Designing a minibinder for the UPF0235 protein Ppha_2415

The target is Ppha_2415, a UPF0235 family protein from Pelodictyon phaeoclathratiforme.

Target sequence: MIELREKNGSAVFVVKAQPRSSKSRVCGLYNGGLKVNLKAAPVDDAANRECCELFSKLFRIPPSRVHILSGQSSRTKTVMVEGISSKAAALVLEPFG

The starting binder is a helical protein of 89 residues: SLEELKRQKEKLERFVRIIEEDVDEAVLFSYFTYIVEEFDESEEARRLEDYFERDENTEEERREIRRFLLRLIRKRIRVIEEEIAAAAA

Here is the predicted structure of the unmutated complex.
């Protein structure tokens, strides 16, 4: 089960990035958060942009509504999807968990 | 891994039940994304690509997306059932 928090109506969850992957994708549940594959190294801005674009596409919201709250230079990132409640986010993330 | 195949089948059967409900576009898209990636159905994904590029879909478009997704999931269930049968032989 994905652990979701809510901050001012926006869902927050943990992402564990697998760097240097051939393809950007959400892989599945990992320790209460989500494992994702990213092409970039997880320690730079390209990885953060790639992560935001991945969830932007999945949640069908603009990339500007996806925020990296912490872990900008880490494989473990805290992600917020602006304006998507934790209940709504749980439904979107369900197949991955 | 007969048990893994059985668990995978049960998961997909649960997906069918969920998707048959009137779920919103983001939920439909997430299930489609999972199936395409997990089972390498990229060719089938192209048929729906135009619908997913839109900001919103009409009720009829959502029904088409749901029907197509259910067809893909049921196809995968049949493949898994054949694998289970082969493993039991």
């Amino acid at each position: 089960m994905i652990e979701l928090r809510e901050k001012n109506g926006s869902a927050v969850f943990v992402v564990k990035a697998q760097p240097r992957s051939s393809k950007s994708r959400v892989c599945g549940l990992y320790n209460g958060g989500l494992k994702v594959n990213l092409k970039a190294a997880p320690v730079d801005d390209a990885a953060n942009r790639e992560c935001c674009e991945l969830f932007s596409k999945l949640f069908r919201i603009p990339p500007s509504r996806v925020h990296i709250l912490s872990g900008q230079s880490s494989r473990t990132k805290t992600v917020m999807v602006e304006g998507i409640s934790s209940k709504a986010a749980a439904l979107v993330l369900e197949p991955f968990g | 891994s007969l048990e893994e195949l059985k668990r995978q089948k049960e998961k997909l059967e649960r997906f069918v039940r969920i998707i048959e409900e009137d779920v919103d576009e983001a939920v439909l898209f997430s299930y489609f994304t999972y199936i395409v990636e997990e089972f390498d159905e990229s060719e089938e994904a192209r048929r729906l690509e135009d619908y997913f590029e839109r900001d919103e879909n009409t009720e009829e478009e959502r029904r088409e997306i749901r029907r197509f997704l259910l067809r893909l999931i049921r196809k995968r269930i049949r493949v898994i059932e054949e694998e289970i049968a082969a493993a039991a032989a």

The site on the target is largely helical, with hydrophobic Leu58, Phe59, Leu91, Val92, Pro95 and Phe96 lying among charged Lys23, Arg25, Lys57, Arg60 and Glu94. All structures and effects described here come from computation, and none is measured. Each mutant carries several binder changes and is compared with the template, the best design so far.

1. What happens with R14K, A26E, T33M and E37Y? Binder Arg14, Ala26 and Thr33 only graze the target, while Glu37 forms salt bridges with target Lys23 and Arg25. Computed binding goes down sharply. Lys14 pairs with target Glu94 and Met33 meets Leu58, but Tyr37 merely leans on target Arg25. Losing that acid, while placing Glu26 against hydrophobic target Val92, may outweigh the gains.

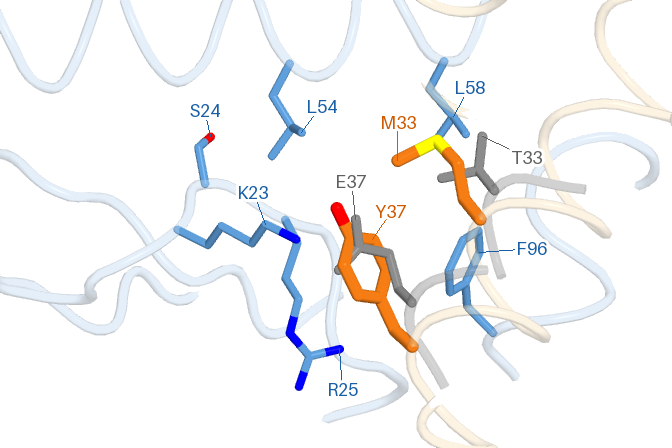
E37Y and T33M near target Lys23, Arg25 and Leu58, with old side chains gray, new ones orange and target residues blue. Only one of the repeated predictions is pictured each time, with dashes for its possible hydrogen bonds; a bond that most other predictions lack is treated as absent in the text.

2. How does the binder respond to F29A, Y34D and F52Y? Its Phe29 rests on target Lys57, Leu58 and Arg60, Tyr34 covers target Pro95 and Phe96, and Phe52 makes a backbone hydrogen bond to target Arg60. The combination is predicted to be highly deleterious. No reliable binding position emerges, plausibly because two large packing rings are gone.

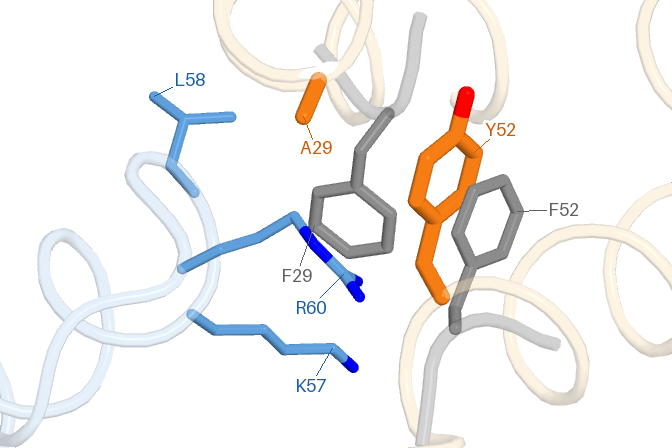
F52Y and F29A, overlaid on the template's pose, beside target Lys57, Leu58 and Arg60.

3. What about F15M, T33R and E38G? Binder Phe15 lies against target Pro95, Thr33 brushes Leu58 and Phe96, and Glu38 just reaches Arg25. This mutant is predicted to bind worse. Met15 keeps the proline contact and a few others appear, but Phe29 slips off target Lys57 and Leu58. Charged Arg33 may fit poorly beside that leucine.

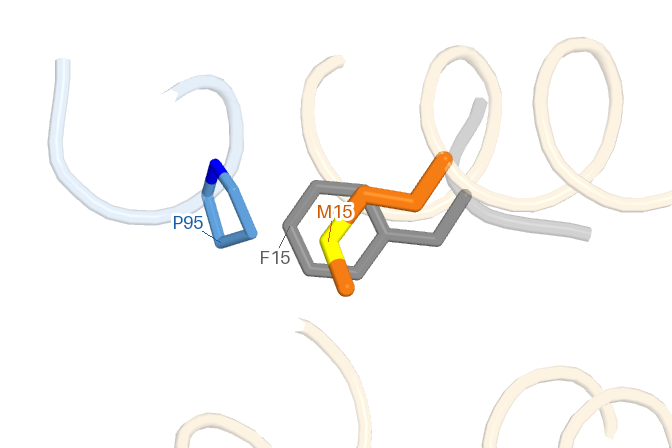
F15M next to target Pro95.

4. Where do E25D, A26V, S30R and E38D lead? Binder Glu25 pairs with target Arg60, Ser30 nestles against target Val92 and hydrogen-bonds to its backbone, and Ala26 and Glu38 make glancing contact. A far weaker binder is expected. The complex cannot be placed with confidence. A long, charged arginine in the serine's close quarters is a likely cause.

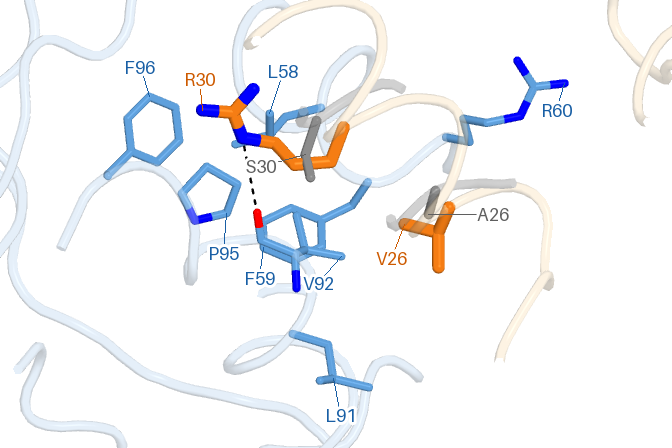
S30R and A26V near target Phe59, Arg60 and Val92.

5. What follows from F29Y, D55I and N57H? Binder Phe29 contacts target Lys57, Leu58 and Arg60. In a binder loop, Asp55 has no lasting contact and Asn57 grazes target Arg60. Computed binding goes down. Tyr29 keeps the same partners, so the contacts do not explain the drop. The loop changes might affect the binder's own shape.

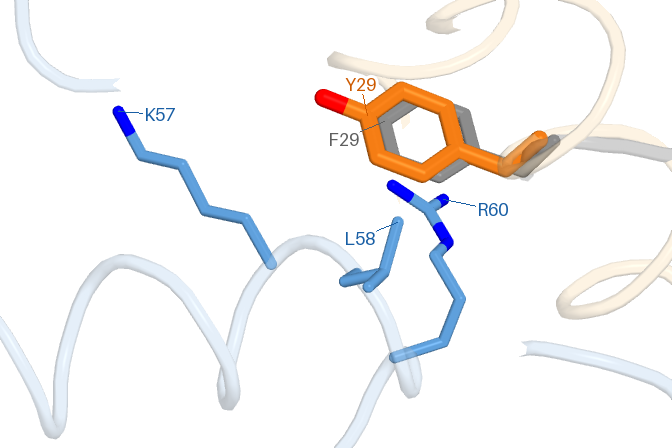
F29Y beside target Lys57, Leu58 and Arg60.

6. How do F15L, E25G, A26Y and Y51L fare? Binder Phe15 sits on target Pro95, Glu25 pairs with Arg60, and Ala26 and Tyr51 touch the target only lightly. The set is predicted to be neutral. The salt bridge disappears, but Tyr26 reaches target Ala88 and Val92, and binder Leu15 and Ile18 meet target Glu94. New packing may offset the lost charge pair.

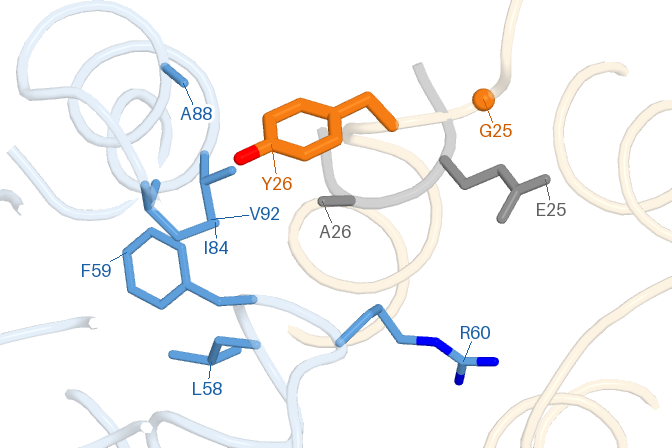
A26Y and E25G near target Arg60, Ala88 and Val92.

7. What do V23P, A26V, R54K and D55G bring? Binder Ala26 skims target Leu58, Phe59, Arg60 and Val92, and Arg54 makes a backbone hydrogen bond to target Arg60. Val23 and Asp55 lie in loops without steady contact. The changes are predicted to be beneficial, and this mutant becomes the template. Although Lys54 loses the hydrogen bond, Val26 now presses against target Phe59, Arg60 and Val92. It probably fills space that alanine leaves open, though the loop changes may contribute. Its presence in mutant 4 shows how companions can mask a change.

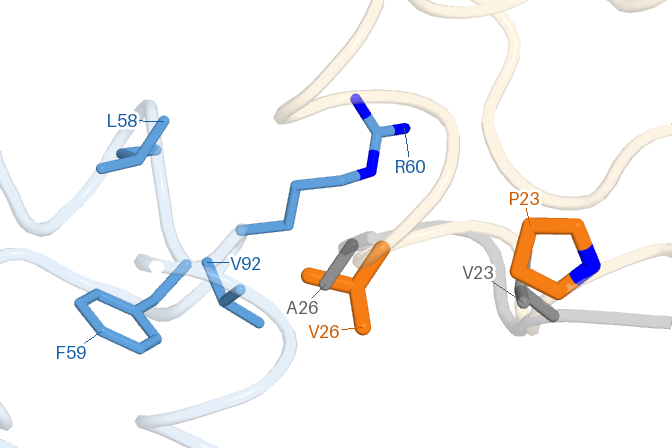
A26V and V23P, with target Leu58, Phe59, Arg60 and Val92.

8. What is the effect of F15K, V26E, S30F and Y34L? Binder Phe15 and Tyr34 both contact target Pro95, while Val26 and Ser30 both meet target Val92. The mutant is predicted to bind much worse. Its placement becomes uncertain. Charges now occupy two hydrophobic contacts and a bulky ring replaces the serine, any of which could disrupt the fit.

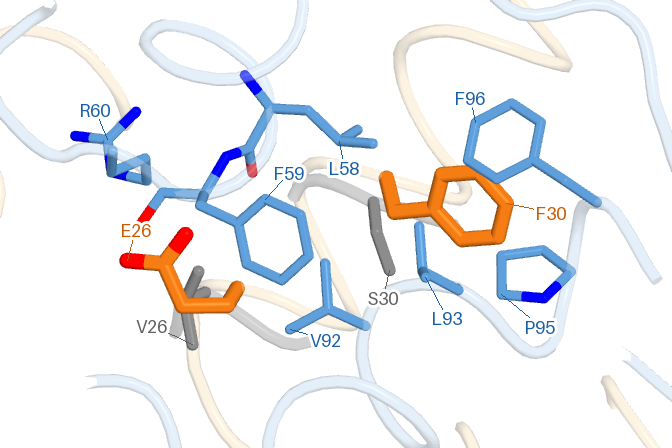
V26E and S30F, superimposed on the template's pose, near target Phe59, Val92 and Pro95.

9. What comes of K11R, F29H and D50R? Binder Lys11 hydrogen-bonds to the backbone of target Pro95 and Gly97, Phe29 lies along target Lys57 and Arg60, and Asp50 has no steady partner. The changes are predicted to be harmless but bring no gain, so the template stays. Arg11 keeps the bond to target Pro95, and His29 still rests on target Arg60. A smaller flat ring apparently suffices here.

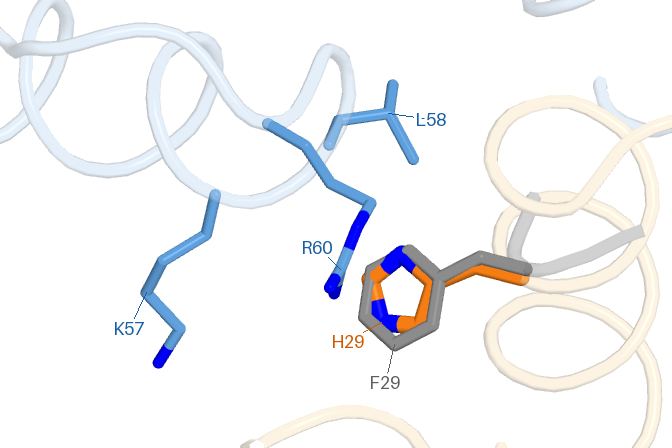
F29H beside target Lys57, Leu58 and Arg60.

10. And F29Q, E38M and F52L? Binder Phe29 and Phe52 both lie against target Arg60, with Phe52 also bonding to it through the backbone, and Glu38 now pairs with target Arg25. A weaker binder is expected. Gln29 gains a hydrogen bond to target Arg60, but Leu52 hardly reaches it, Met38 loses the salt bridge and Val26 leaves target Val92. The new bond seems too little compensation.

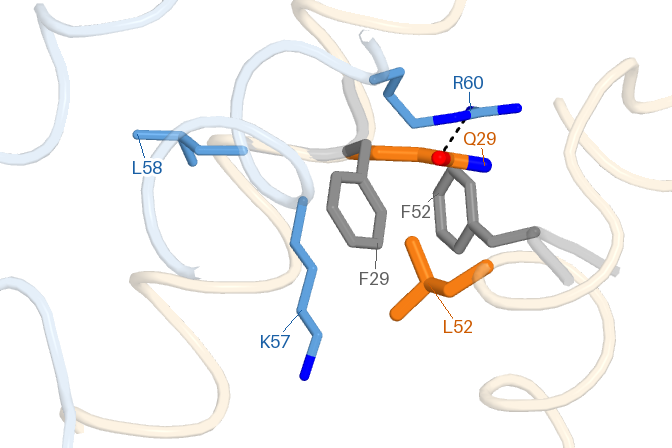
F29Q and F52L around target Arg60.

11. What would V26L, S30V, F52I and G55A do? Binder Val26 and Ser30 sit against target Val92, Phe52 holds target Arg60, and Gly55 brushes that arginine. Computed binding goes down steeply. No dependable complex is found. Valine lacks serine's hydroxyl and is bulkier, which may spoil the close approach to target Val92, though the other changes could share the blame.

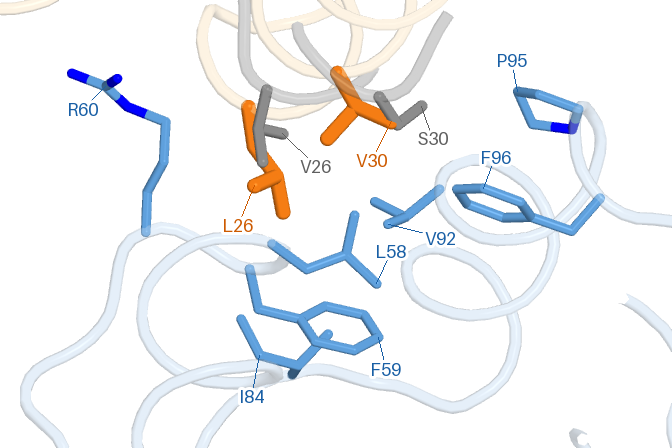
V26L and S30V near target Phe59, Arg60 and Val92.

12. How does the template take K11L, R14H and F29I? Binder Lys11 bonds to the target backbone at Pro95 and Gly97, Arg14 now pairs with target Glu94, and Phe29 contacts target Lys57 and Arg60. The trio is predicted to be very harmful. The binder has no convincing position, perhaps because its first helix loses both polar links while position 29 loses its flat face.

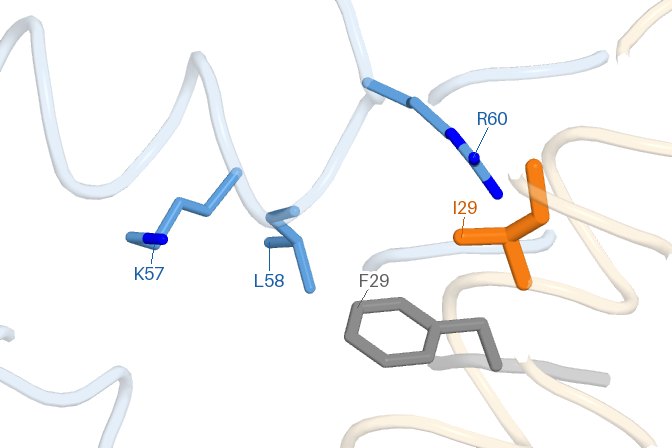
F29I beside target Lys57, Leu58 and Arg60.

13. What results from F29G, Y34H and E37K? Binder Phe29 meets target Lys57 and Arg60, Tyr34 covers target Pro95 and Phe96, and Glu37 pairs with target Arg25. Predicted binding is far worse, and the pose is unresolved. Glycine removes a packing surface and tends to loosen helices, while lysine would bring positive charge toward the target's arginine.

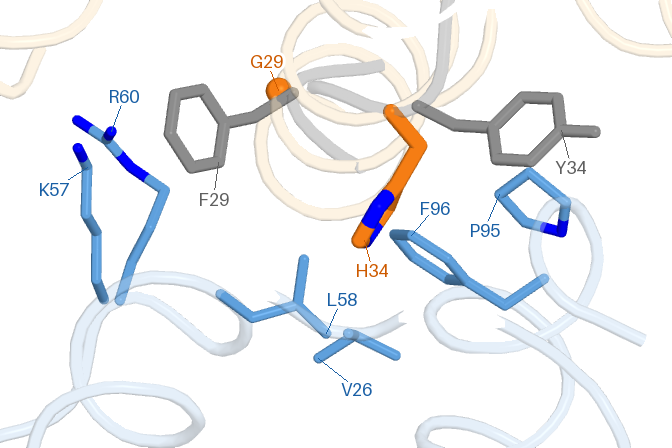
Y34H and F29G, laid over the template's pose, with target Arg60, Pro95 and Phe96.

14. What do E25R, F29K and F52W do together? All three binder positions contact target Arg60: Glu25 by a salt bridge, Phe29 by packing, and Phe52 by packing and a backbone hydrogen bond. The mutant is predicted to bind worse. Trp52 keeps the backbone bond, but Arg25 and Lys29 of the binder put positive charges beside target Arg60, making repulsion the likely reason.

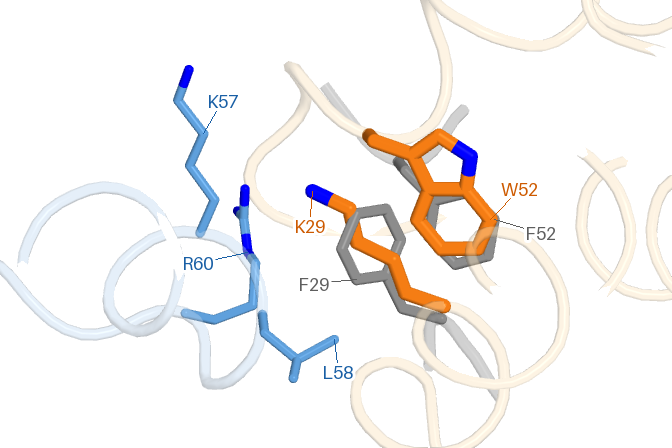
F29K and F52W near target Lys57 and Arg60.

15. How about F15W, E37V and F52E? Binder Phe15 rests on target Pro95, Glu37 pairs with target Arg25, and Phe52 contacts target Arg60. The effect is predicted to be strongly deleterious. Trp15 stays on the proline and Glu52 keeps the backbone bond, but Val37 cannot form a salt bridge. Binder Lys11 also loses its bond to target Pro95, and Phe29 leaves target Lys57. These losses probably add up.

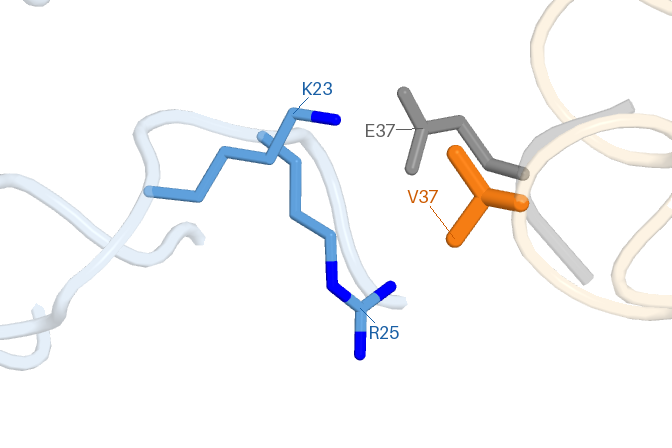
E37V near target Lys23 and Arg25.

16. What happens with E10A, V27I and D40P? Binder Val27 lies against target Leu91, while Glu10 and the loop residue Asp40 have no steady target contact. A stronger binder is expected, and it becomes the template. Ile27 keeps the leucine contact, and Glu37 gives up its salt bridge with target Arg25, so the contacts offer no clear explanation. Isoleucine may fit more fully, or Ala10 and Pro40 may steady the fold.

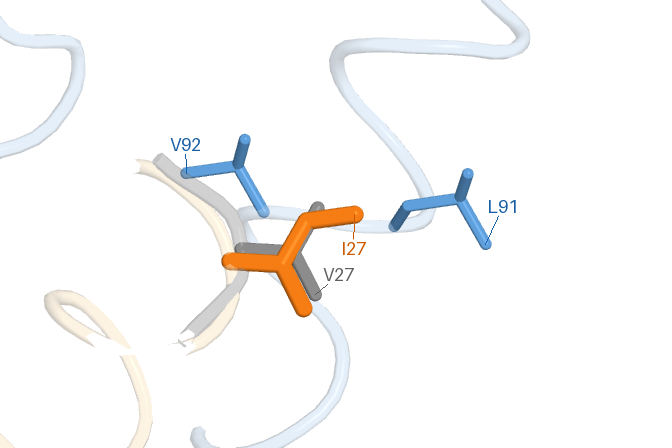
V27I beside target Leu91 and Val92.

17. Where do F15M, Y34W and F52L take the design? Binder Phe15 and Tyr34 share target Pro95, Tyr34 also meets Phe96, and the Phe52 backbone bonds to target Arg60. Computed binding goes down a long way. Met15 and Trp34 keep their partners, but Leu52 detaches, Phe29 leaves target Lys57 and Thr33 leaves target Phe96. New contacts from binder Lys11 and Gly55 apparently cannot make up for this.

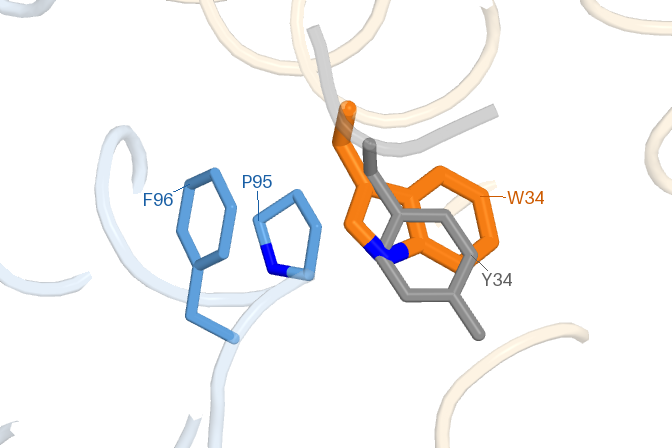
Y34W against target Pro95 and Phe96.

18. What of K11R, F29Y and Y34W? Binder Lys11 now only skims target Pro95 and Gly97, Phe29 contacts target Lys57, Leu58 and Arg60, and Tyr34 covers target Pro95 and Phe96. The mutant is predicted to bind about as well as the template, which stays. Arg11 and Trp34 hydrogen-bond to the backbone of target Pro95, while contacts from binder position 29 to target Lys57 and from Thr33 to target Phe96 fade. Tyr29 and Trp34 thus look tolerable, casting suspicion on their companions in mutants 5 and 17.

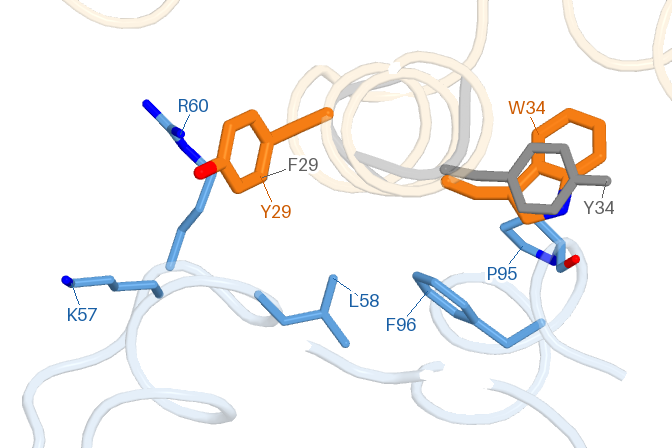
F29Y and Y34W with target Leu58, Arg60, Pro95 and Phe96.

19. What follows from F29V, S30F, Y31K and T33A? Along the binder's second helix, Phe29 and Thr33 contact target Leu58, Ser30 bonds to target Val92, and Tyr31 meets target Pro95. The set is predicted to be severely harmful. No trustworthy pose remains, probably because three packing side chains are altered while phenylalanine crowds the serine's place.

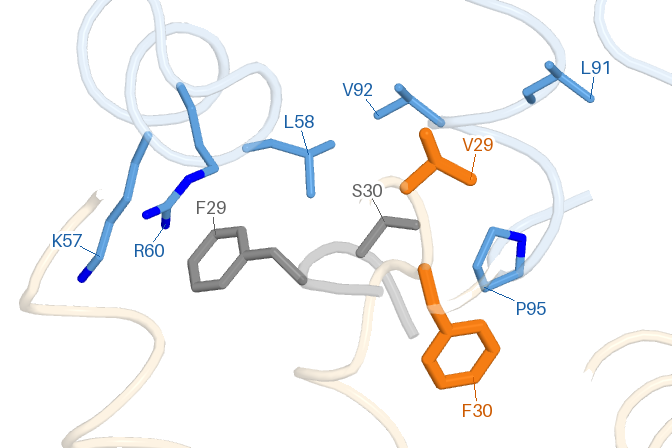
F29V and S30F, placed on the template's pose, near target Leu58, Arg60 and Val92.

The best design overall is mutant 16, which carries E10A, V23P, A26V, V27I, D40P, R54K and D55G. It has a confidently modelled interface and is predicted to bind far better than the start.

Final sequence: SLEELKRQKAKLERFVRIIEEDPDEVILFSYFTYIVEEFPESEEARRLEDYFEKGENTEEERREIRRFLLRLIRKRIRVIEEEIAAAAA

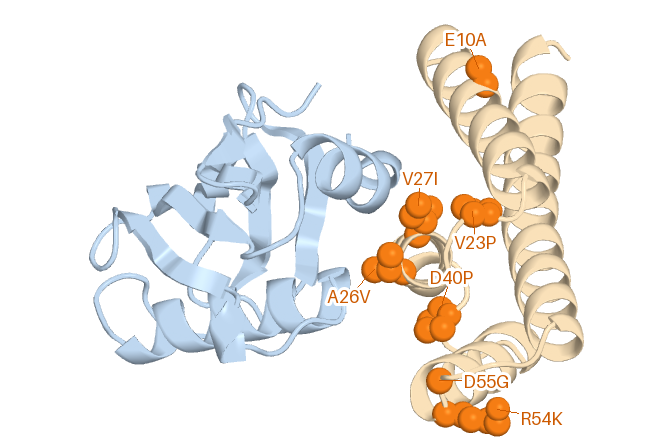
The whole final complex, with the target pale blue, the binder pale orange and side chains that differ from the start as orange spheres.

What does this target want? Since changes always come in groups, each preference is an inference. The predictions favor a second helix with valine at 26 against target Phe59, Arg60 and Val92, isoleucine at 27 against target Leu91, and serine at 30 bonding to the backbone of target Val92. They favor a flat ring at 29 along target Arg60 and a large aromatic at 34 over target Pro95 and Phe96, supported by binder Tyr31, Thr33 and a hydrophobic residue at 15. Binder Phe52, whose backbone bonds to target Arg60, is best kept.

Around this core, the predictions favor complementary charges: binder Glu37 facing target Lys23 and Arg25, binder Arg14 facing target Glu94, and binder Glu25 facing target Arg60, although that last pair appears expendable when packing grows elsewhere. They disfavor enlarging binder Ser30, removing the rings at 29, 34 or 52, losing the acid at 37, putting charge at 26, and crowding target Arg60 with positive side chains.